Minibinder design against a Nostoc cAMP-binding domain

The target was a cAMP-binding domain from Nostoc, of the kind found in CRP and in regulatory subunits of cAMP-dependent protein kinases.

Target sequence: MSLNKNALDQPANHLLATLPASDYERLVPHLKLVLLSSRQILHEAGERIAQVYFPNKAVVSIITTMEDGSTVEAGLVSNEGMVGIPVILGDNITTTTALVQIPDSAMQMDADILRSEFNRGTALQSVLLRYVQGMYTKESEF

Starting binder, 87 residues: SKKLKVYKDGKEIEEKSFEDNEVTVEVDGVDILRKDAIKGKNVEINAFDKNGKPIDAIKDATATDNKITLTIEDSDDEEHTIILEEQ

Modelled complex:
Amino acid sequence: MSLNKNALDQPANHLLATLPASDYERLVPHLKLVLLSSRQILHEAGERIAQVYFPNKAVVSIITTMEDGSTVEAGLVSNEGMVGIPVILGDNITTTTALVQIPDSAMQMDADILRSEFNRGTALQSVLLRYVQGMYTKESEF
Amino acid sequence: SKKLKVYKDGKEIEEKSFEDNEVTVEVDGVDILRKDAIKGKNVEINAFDKNGKPIDAIKDATATDNKITLTIEDSDDEEHTIILEEQ
């Protein structure tokens, strides 16, 4: 099922919903709908990211550890984003921990497959790069 | 063994026993796989057509303690509410 013309057939995650139907259809066989648990750790700082997530109703907190050992929330990932950005930036070892803040639905896929699809240089690449750029722009505005 | 009650639009249509961490139920020509993750605490939900091909039939999903509520689209583009309730 590609992105369709009625509202009930659109992906609940807005990042996926912006993809052209051909790009989204290539991802569909690799996307798994998952129901995330409260306080579930999706990846820990220093670990290889094996899975990426596109939240639908779930909300994920991105936590960084400061040099003094304290932790701060560096951001939240909701249905407008993706958990696992290091995968497309080159090295899939994360410096942050992703922790489920609001348990609910997300799409999950293998990180290696996402990276392979990203490297095809299609609309998926442009959409994800714009998402990353938007993250930096929002931070610089404050 | 575990039991799963399946509701379609508020009406129980099936009760199915399963022993492993996964179970498949068929609703309106869509096979819905429910699978507990081996690592972590999440539950995986996937939809397949009658030929076993993955399809984008699940339009919304939410979970509470023992209940998964899905919005699915059948082959006629009609929306249905499916509840999977673990006993």

The site comprised target strand residues Lys32 to Leu35, Tyr53, Ser105 and Gln108, with loop residues Asp9, Leu36, Ser37, Gln40, Lys57, Pro103 and Asp104. All structures here were computed, and every verdict on binding came from calculation rather than experiment.

Each variant was made from, and compared with, the template, meaning the best design up to that point. Replacements always refer to the binder. The starting design, the first template, could not be placed reliably on the target.

Variant 1, p.Glu44Asp, shortened an acidic side chain in binder strand 5 that had no established partner. It scored below the template. The model remained uncertain, so no contact explained the drop.

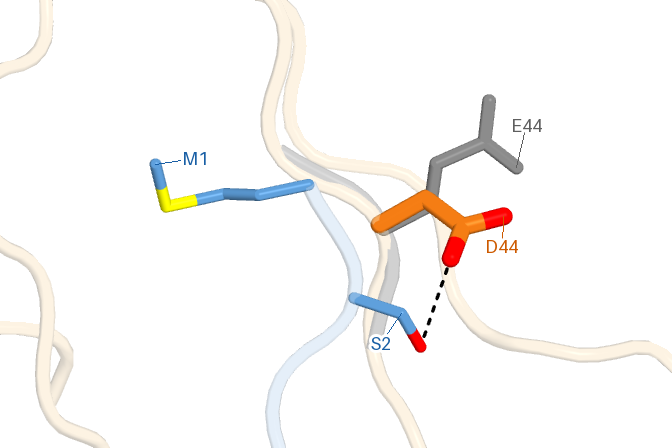
The p.Glu44Asp replacement near target Met1 and Ser2, with the old binder overlaid on the new pose; close-ups show old side chains in gray, new ones in orange and target residues in blue. These views use one predicted model apiece and draw its polar contacts as dashes; a bond that most other predictions lack is treated as absent in the text.

Variant 2, p.Pro54Tyr + p.Ala61Leu, put an aromatic ring in a loop and a larger hydrophobic group in strand 6, where neither original residue had known contacts. The pair was predicted to impair binding. No dependable placement emerged, and the two effects could not be separated.

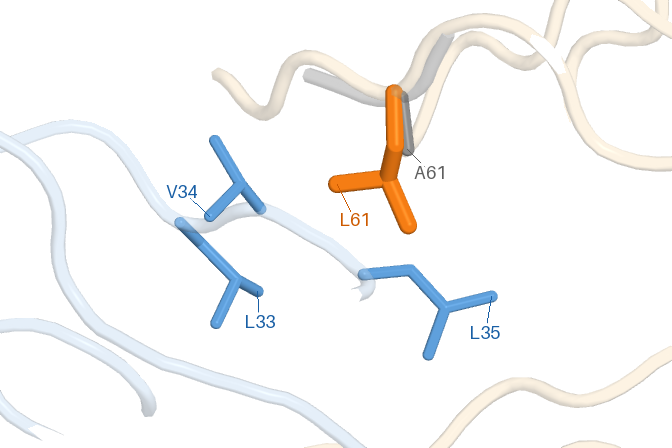
The p.Ala61Leu replacement with target Leu33, Val34 and Leu35, the old binder overlaid on the new pose.

In variant 3, p.Ile45Glu + p.Asp56Thr, strand 5 gained a charge and a loop lost one, both at positions without assigned partners. The modelled interface deteriorated. Glutamate generally suits a strand less well than isoleucine, but with the complex unresolved this was only a possible cause.

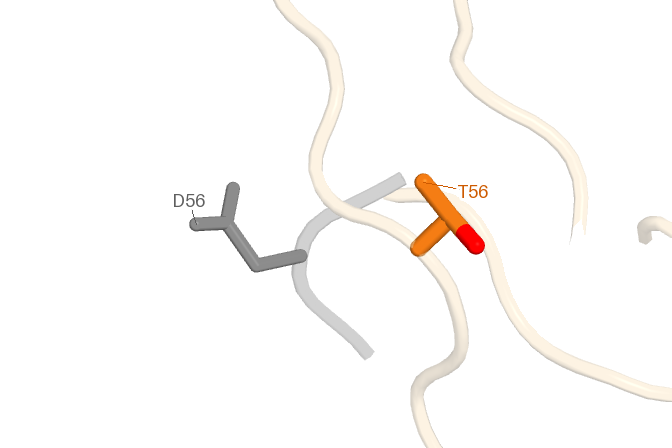
The p.Asp56Thr replacement, old binder overlaid on the new pose, with no target residue near enough to draw.

Variant 4, p.Asn46His + p.Lys59Gln + p.Ala61Ser, introduced an imidazole in strand 5, and an amide and a hydroxyl in strand 6. The old residues had no defined contacts. It scored below the template, and its position on the target was too doubtful to show why.

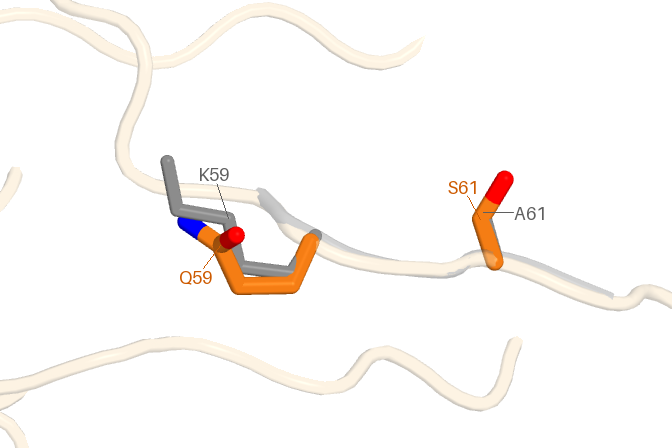
The p.Ala61Ser and p.Lys59Gln replacements, old binder overlaid on the new pose, with no target residue within drawing range.

Variant 5, p.Val43Phe + p.Glu44Phe + p.Ala61Phe, placed phenylalanines in strands 5 and 6, at positions with no known target neighbours. This was predicted to impair binding. Aromatic rings can bury much surface, but adding them produced no credible docking.

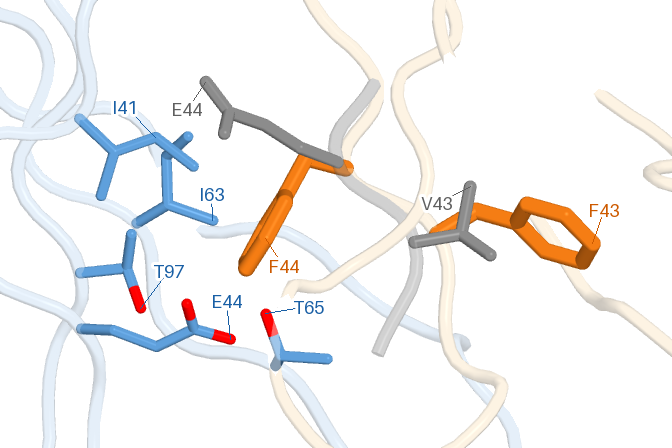
The p.Glu44Phe and p.Val43Phe replacements with target Ile41, Glu44, Ile63, Thr65 and Thr97, the old binder overlaid on the new pose.

Variant 6, p.Val43Thr + p.Lys59Asn + p.Ile68Met, made strand 5 more polar, removed a charge from strand 6 and put a flexible side chain in strand 7. None of the originals had a settled partner. The modelled interface deteriorated, with no trustworthy contacts to account for it.

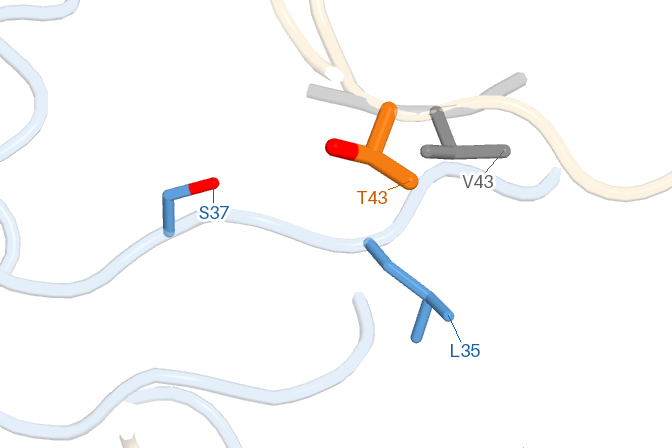
The p.Val43Thr replacement with target Leu35 and Ser37.

Variant 7, p.Ile45Trp + p.Asn46Gln + p.Asp60Glu, enlarged side chains in strands 5 and 6 whose contacts were undetermined. The result scored below the template. The binder still lacked a firm position, leaving the cause open.

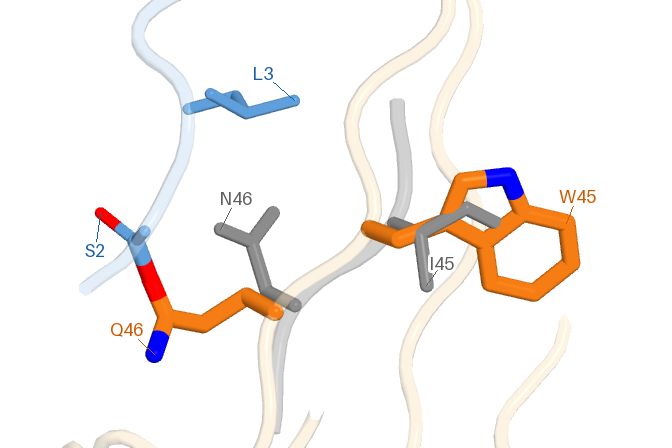
The p.Ile45Trp and p.Asn46Gln replacements with target Ser2 and Leu3, the old binder overlaid on the new pose.

Variant 8, p.Lys59Tyr, exchanged a strand 6 lysine with no identified partner for an uncharged aromatic residue. It was predicted to impair binding. The loss belonged to this replacement alone, although the uncertain model offered no mechanism.

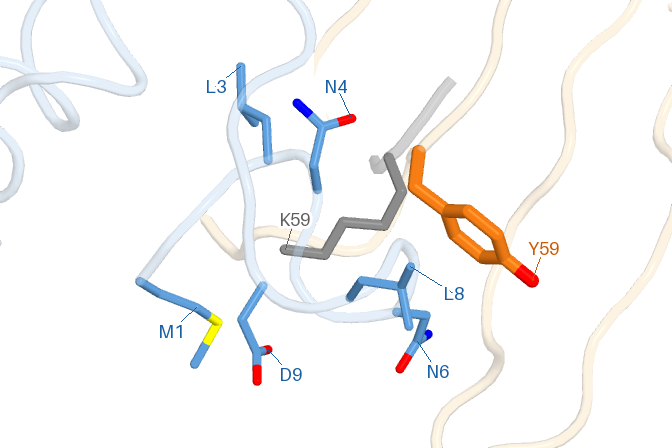
The p.Lys59Tyr replacement with target Met1, Leu3, Asn4, Asn6, Leu8 and Asp9.

Variant 9, p.Glu44Ser + p.Ala63Leu + p.Ile68Phe, removed a charge from strand 5 and added hydrophobic bulk to strands 6 and 7, where no contacts had been established. Together the replacements scored below the template. The docking stayed ambiguous and gave no explanation.

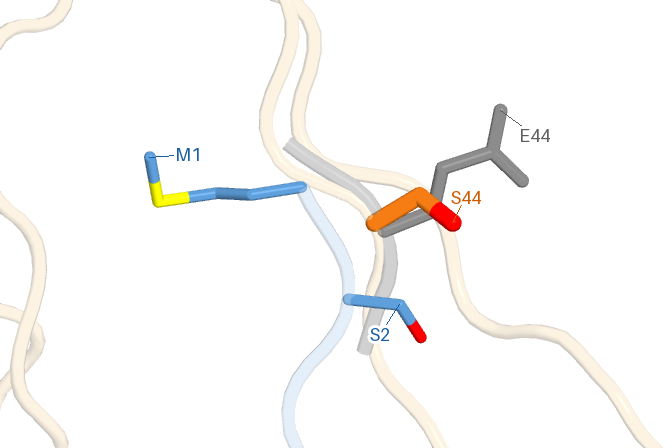
The p.Glu44Ser replacement with target Met1 and Ser2, the old binder overlaid on the new pose.

Variant 10, p.Asp56Phe + p.Asp60Glu + p.Ala63Arg, made a loop residue aromatic and put longer, charged side chains in strand 6. What the old residues touched was unknown. The modelled interface deteriorated, and no new contact could be assigned with confidence.

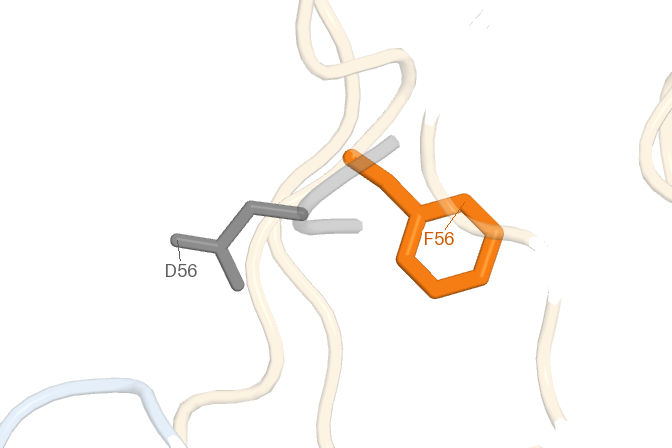
The p.Asp56Phe replacement, old binder overlaid on the new pose, with no target residue close enough to show.

Variant 11, p.Asn42Glu + p.Glu44Lys, added a negative charge to strand 5 and reversed another, at positions lacking defined partners. The combination was predicted to impair binding. Without a reliable complex, neither charge could be singled out.

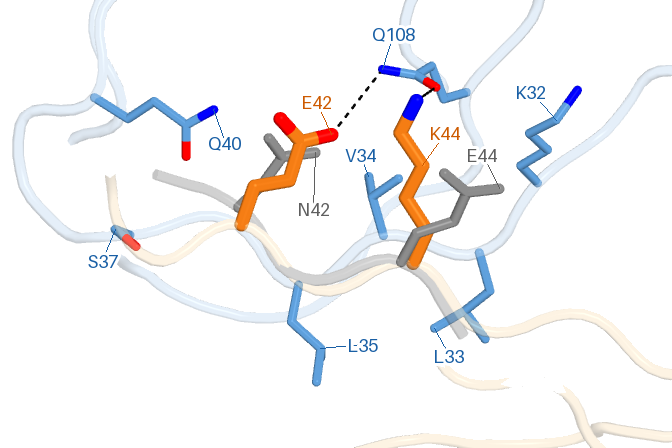
The p.Asn42Glu and p.Glu44Lys replacements with target Lys32, Leu33, Val34, Leu35, Ser37, Gln40 and Gln108.

Variant 12, p.Asn42Gln, lengthened a strand 5 amide side chain by one methylene. The asparagine had no established contacts. This variant scored far above the template and replaced it. The binder now had a defined position, with strand 5 paired backbone to backbone against the target. Gln42 rested on target Val34 and Leu36 and hydrogen bonded to target Gln40 and Gln108. The extra length probably let its carbons cover the hydrophobic residues while its amide reached the polar ones. Glutamate in variant 11 had similar reach but could not donate side-chain hydrogen bonds, a suggestive comparison complicated by that variant's other replacement.

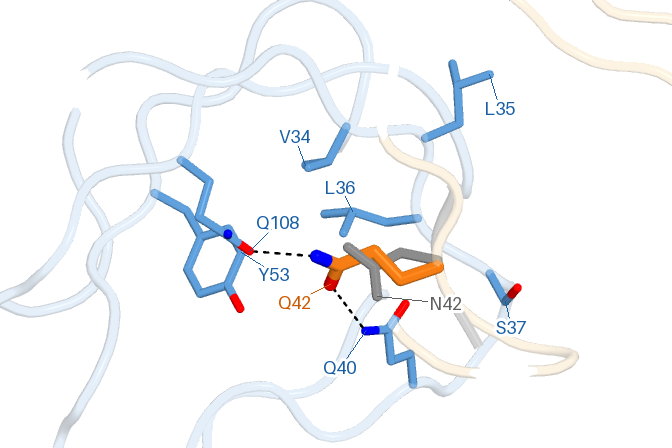
The p.Asn42Gln replacement with target Val34, Leu35, Leu36, Ser37, Gln40, Tyr53 and Gln108.

Variant 13 was p.Asp56Asn + p.Ala63Lys. In the template, loop residue Asp56 lay against target Val28, and Ala63 in strand 6 against target Leu35. Predicted binding was essentially unchanged, so the template stayed. Asn56 only grazed target Tyr24 and Val28, and Lys63 made scant contact with target Leu35. Loosening these contacts cost little, suggesting that neither was decisive in its original form.

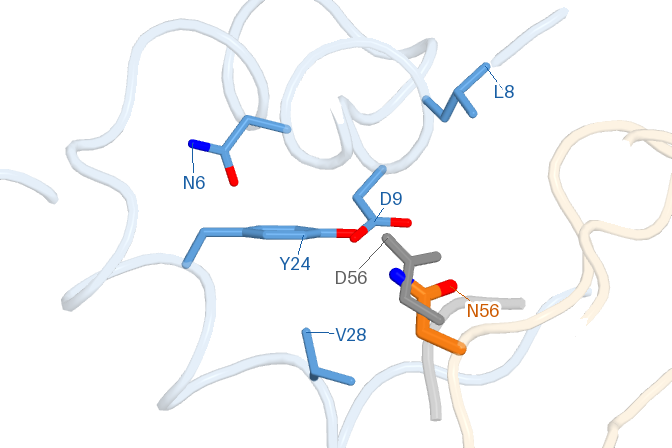
The p.Asp56Asn replacement with target Asn6, Leu8, Asp9, Tyr24 and Val28.

Variant 14 was p.Val43Ser + p.Lys59Glu. Val43 in strand 5 shared a backbone hydrogen bond with target Leu35, while Lys59 in strand 6 just brushed target Leu8. The variant scored about level with the template and was not kept. Ser43 preserved the backbone bond, and Glu59 lightly touched target Asn6. The tolerance probably arose because that bond did not involve the side chain, and position 59 was marginal in this model.

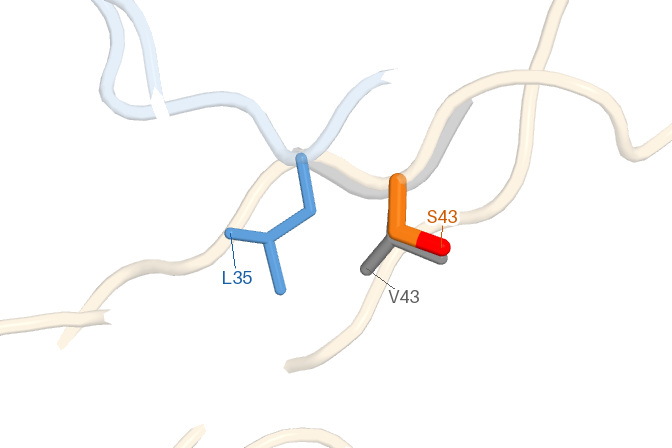
The p.Val43Ser replacement with target Leu35.

Variant 15 was p.Lys41Val + p.Ala63Gln + p.Thr64Ser. Lys41 in strand 5 hydrogen bonded through its backbone to target Ser37. In strand 6, Ala63 rested on target Leu35 and Thr64 had no persistent contact. The modelled interface improved, and all three replacements entered the template. Val41 kept the bonding to target Ser37 and added packing against target Gln40. Gln63 still lay on target Leu35, while Ser64 had no lasting partner. Valine's branched, strand-favoring side chain may have steadied the pairing, but no variant isolated its contribution.

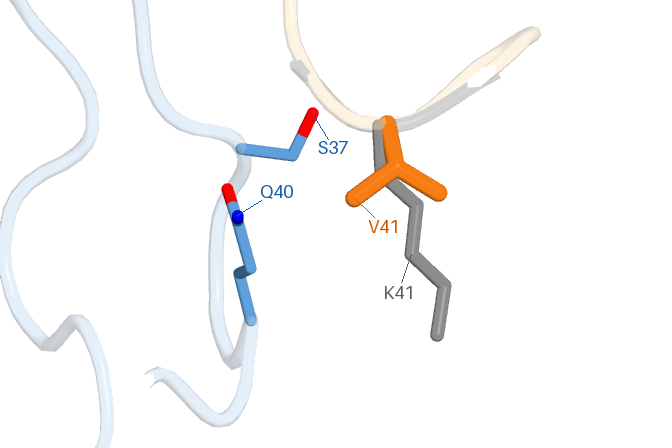
The p.Lys41Val replacement with target Ser37 and Gln40.

Variant 16 was p.Val43Ile + p.Asn46Glu, both in strand 5. Val43 had its backbone bond to target Leu35, and Asn46 skimmed target Leu31, Lys32 and Leu33. The pair was predicted to improve binding and was carried forward. Ile43 retained the bond and also packed against target Leu35, whereas Glu46 made no stable contact. Elsewhere, binder Gln42 was hydrogen bonded to target Gln108, binder Thr62 gained packing on target Lys57, and binder Gln63 gained a hydrogen bond to the backbone of target Leu36. Binder Asp56 lost its packing on target Val28. Isoleucine's extra carbon plausibly covered the leucine better, though its effect could not be separated from that of Glu46 or the wider adjustments.

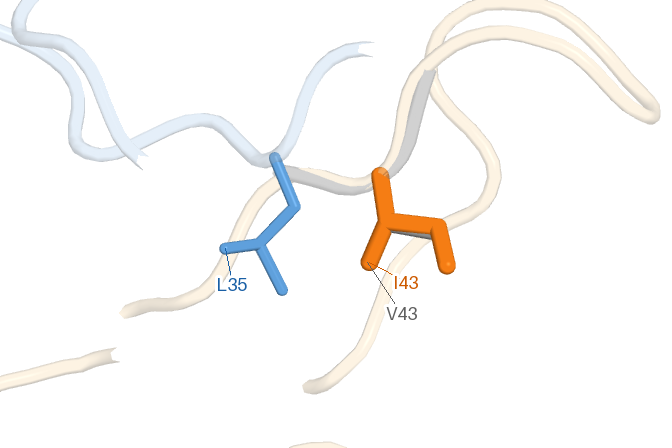
The p.Val43Ile replacement with target Leu35.

Variant 16 was the best design overall. It carried p.Lys41Val + p.Asn42Gln + p.Val43Ile + p.Asn46Glu + p.Ala63Gln + p.Thr64Ser, scored far above the start and had a confidently predicted interface.

Final binder sequence: SKKLKVYKDGKEIEEKSFEDNEVTVEVDGVDILRKDAIKGVQIEIEAFDKNGKPIDAIKDATQSDNKITLTIEDSDDEEHTIILEEQ

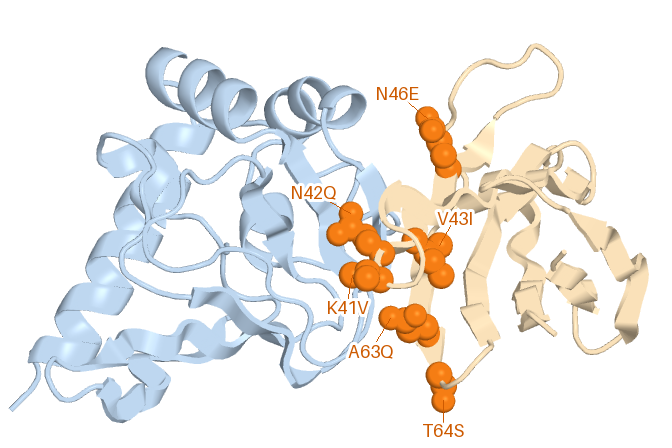
The whole final complex, with the target in pale blue, the binder in pale orange and side chains differing from the start as orange spheres.

For this target, the predictions favored a paired strand, with the backbones of binder Val41, Ile43 and Ile45 hydrogen bonded to target Ser37, Leu35 and Leu33, respectively. The clearest side-chain preference was glutamine at binder position 42, long and neutral, covering target Val34 and Leu36 while bonding to target Gln40 and Gln108. Branched hydrophobic residues at binder positions 41 and 43 were favored on weaker evidence, since each arrived with other replacements.

Aliphatic side chains covered the target's leucines in the final model: binder Ile45, Ile58 and Ala61 on Leu33, and binder Ile43 and Ile68 on Leu35. Binder Glu44 lay against target Lys32, and strand 6 supplied further polar contacts. Binder Lys59 and Asp60 formed salt bridges with target Asp9 and Lys57, respectively, although a charge reversal at 59 had been tolerated earlier. Binder Thr62 and the backbone of binder Gln63 hydrogen bonded to target Asp104, and the backbone of binder Ala61 to target Ser105. Binder Gln63 also packed on target Leu35, Pro103 and Asp104.

The predictions argued against the shorter asparagine at binder position 42 and against adding bulk indiscriminately, as every variant that introduced phenylalanine, tyrosine or tryptophan scored below its template. Those variants all came from a binder with no reliable placement, and most combined several replacements, so they gave grounds for caution rather than firm rules for each position.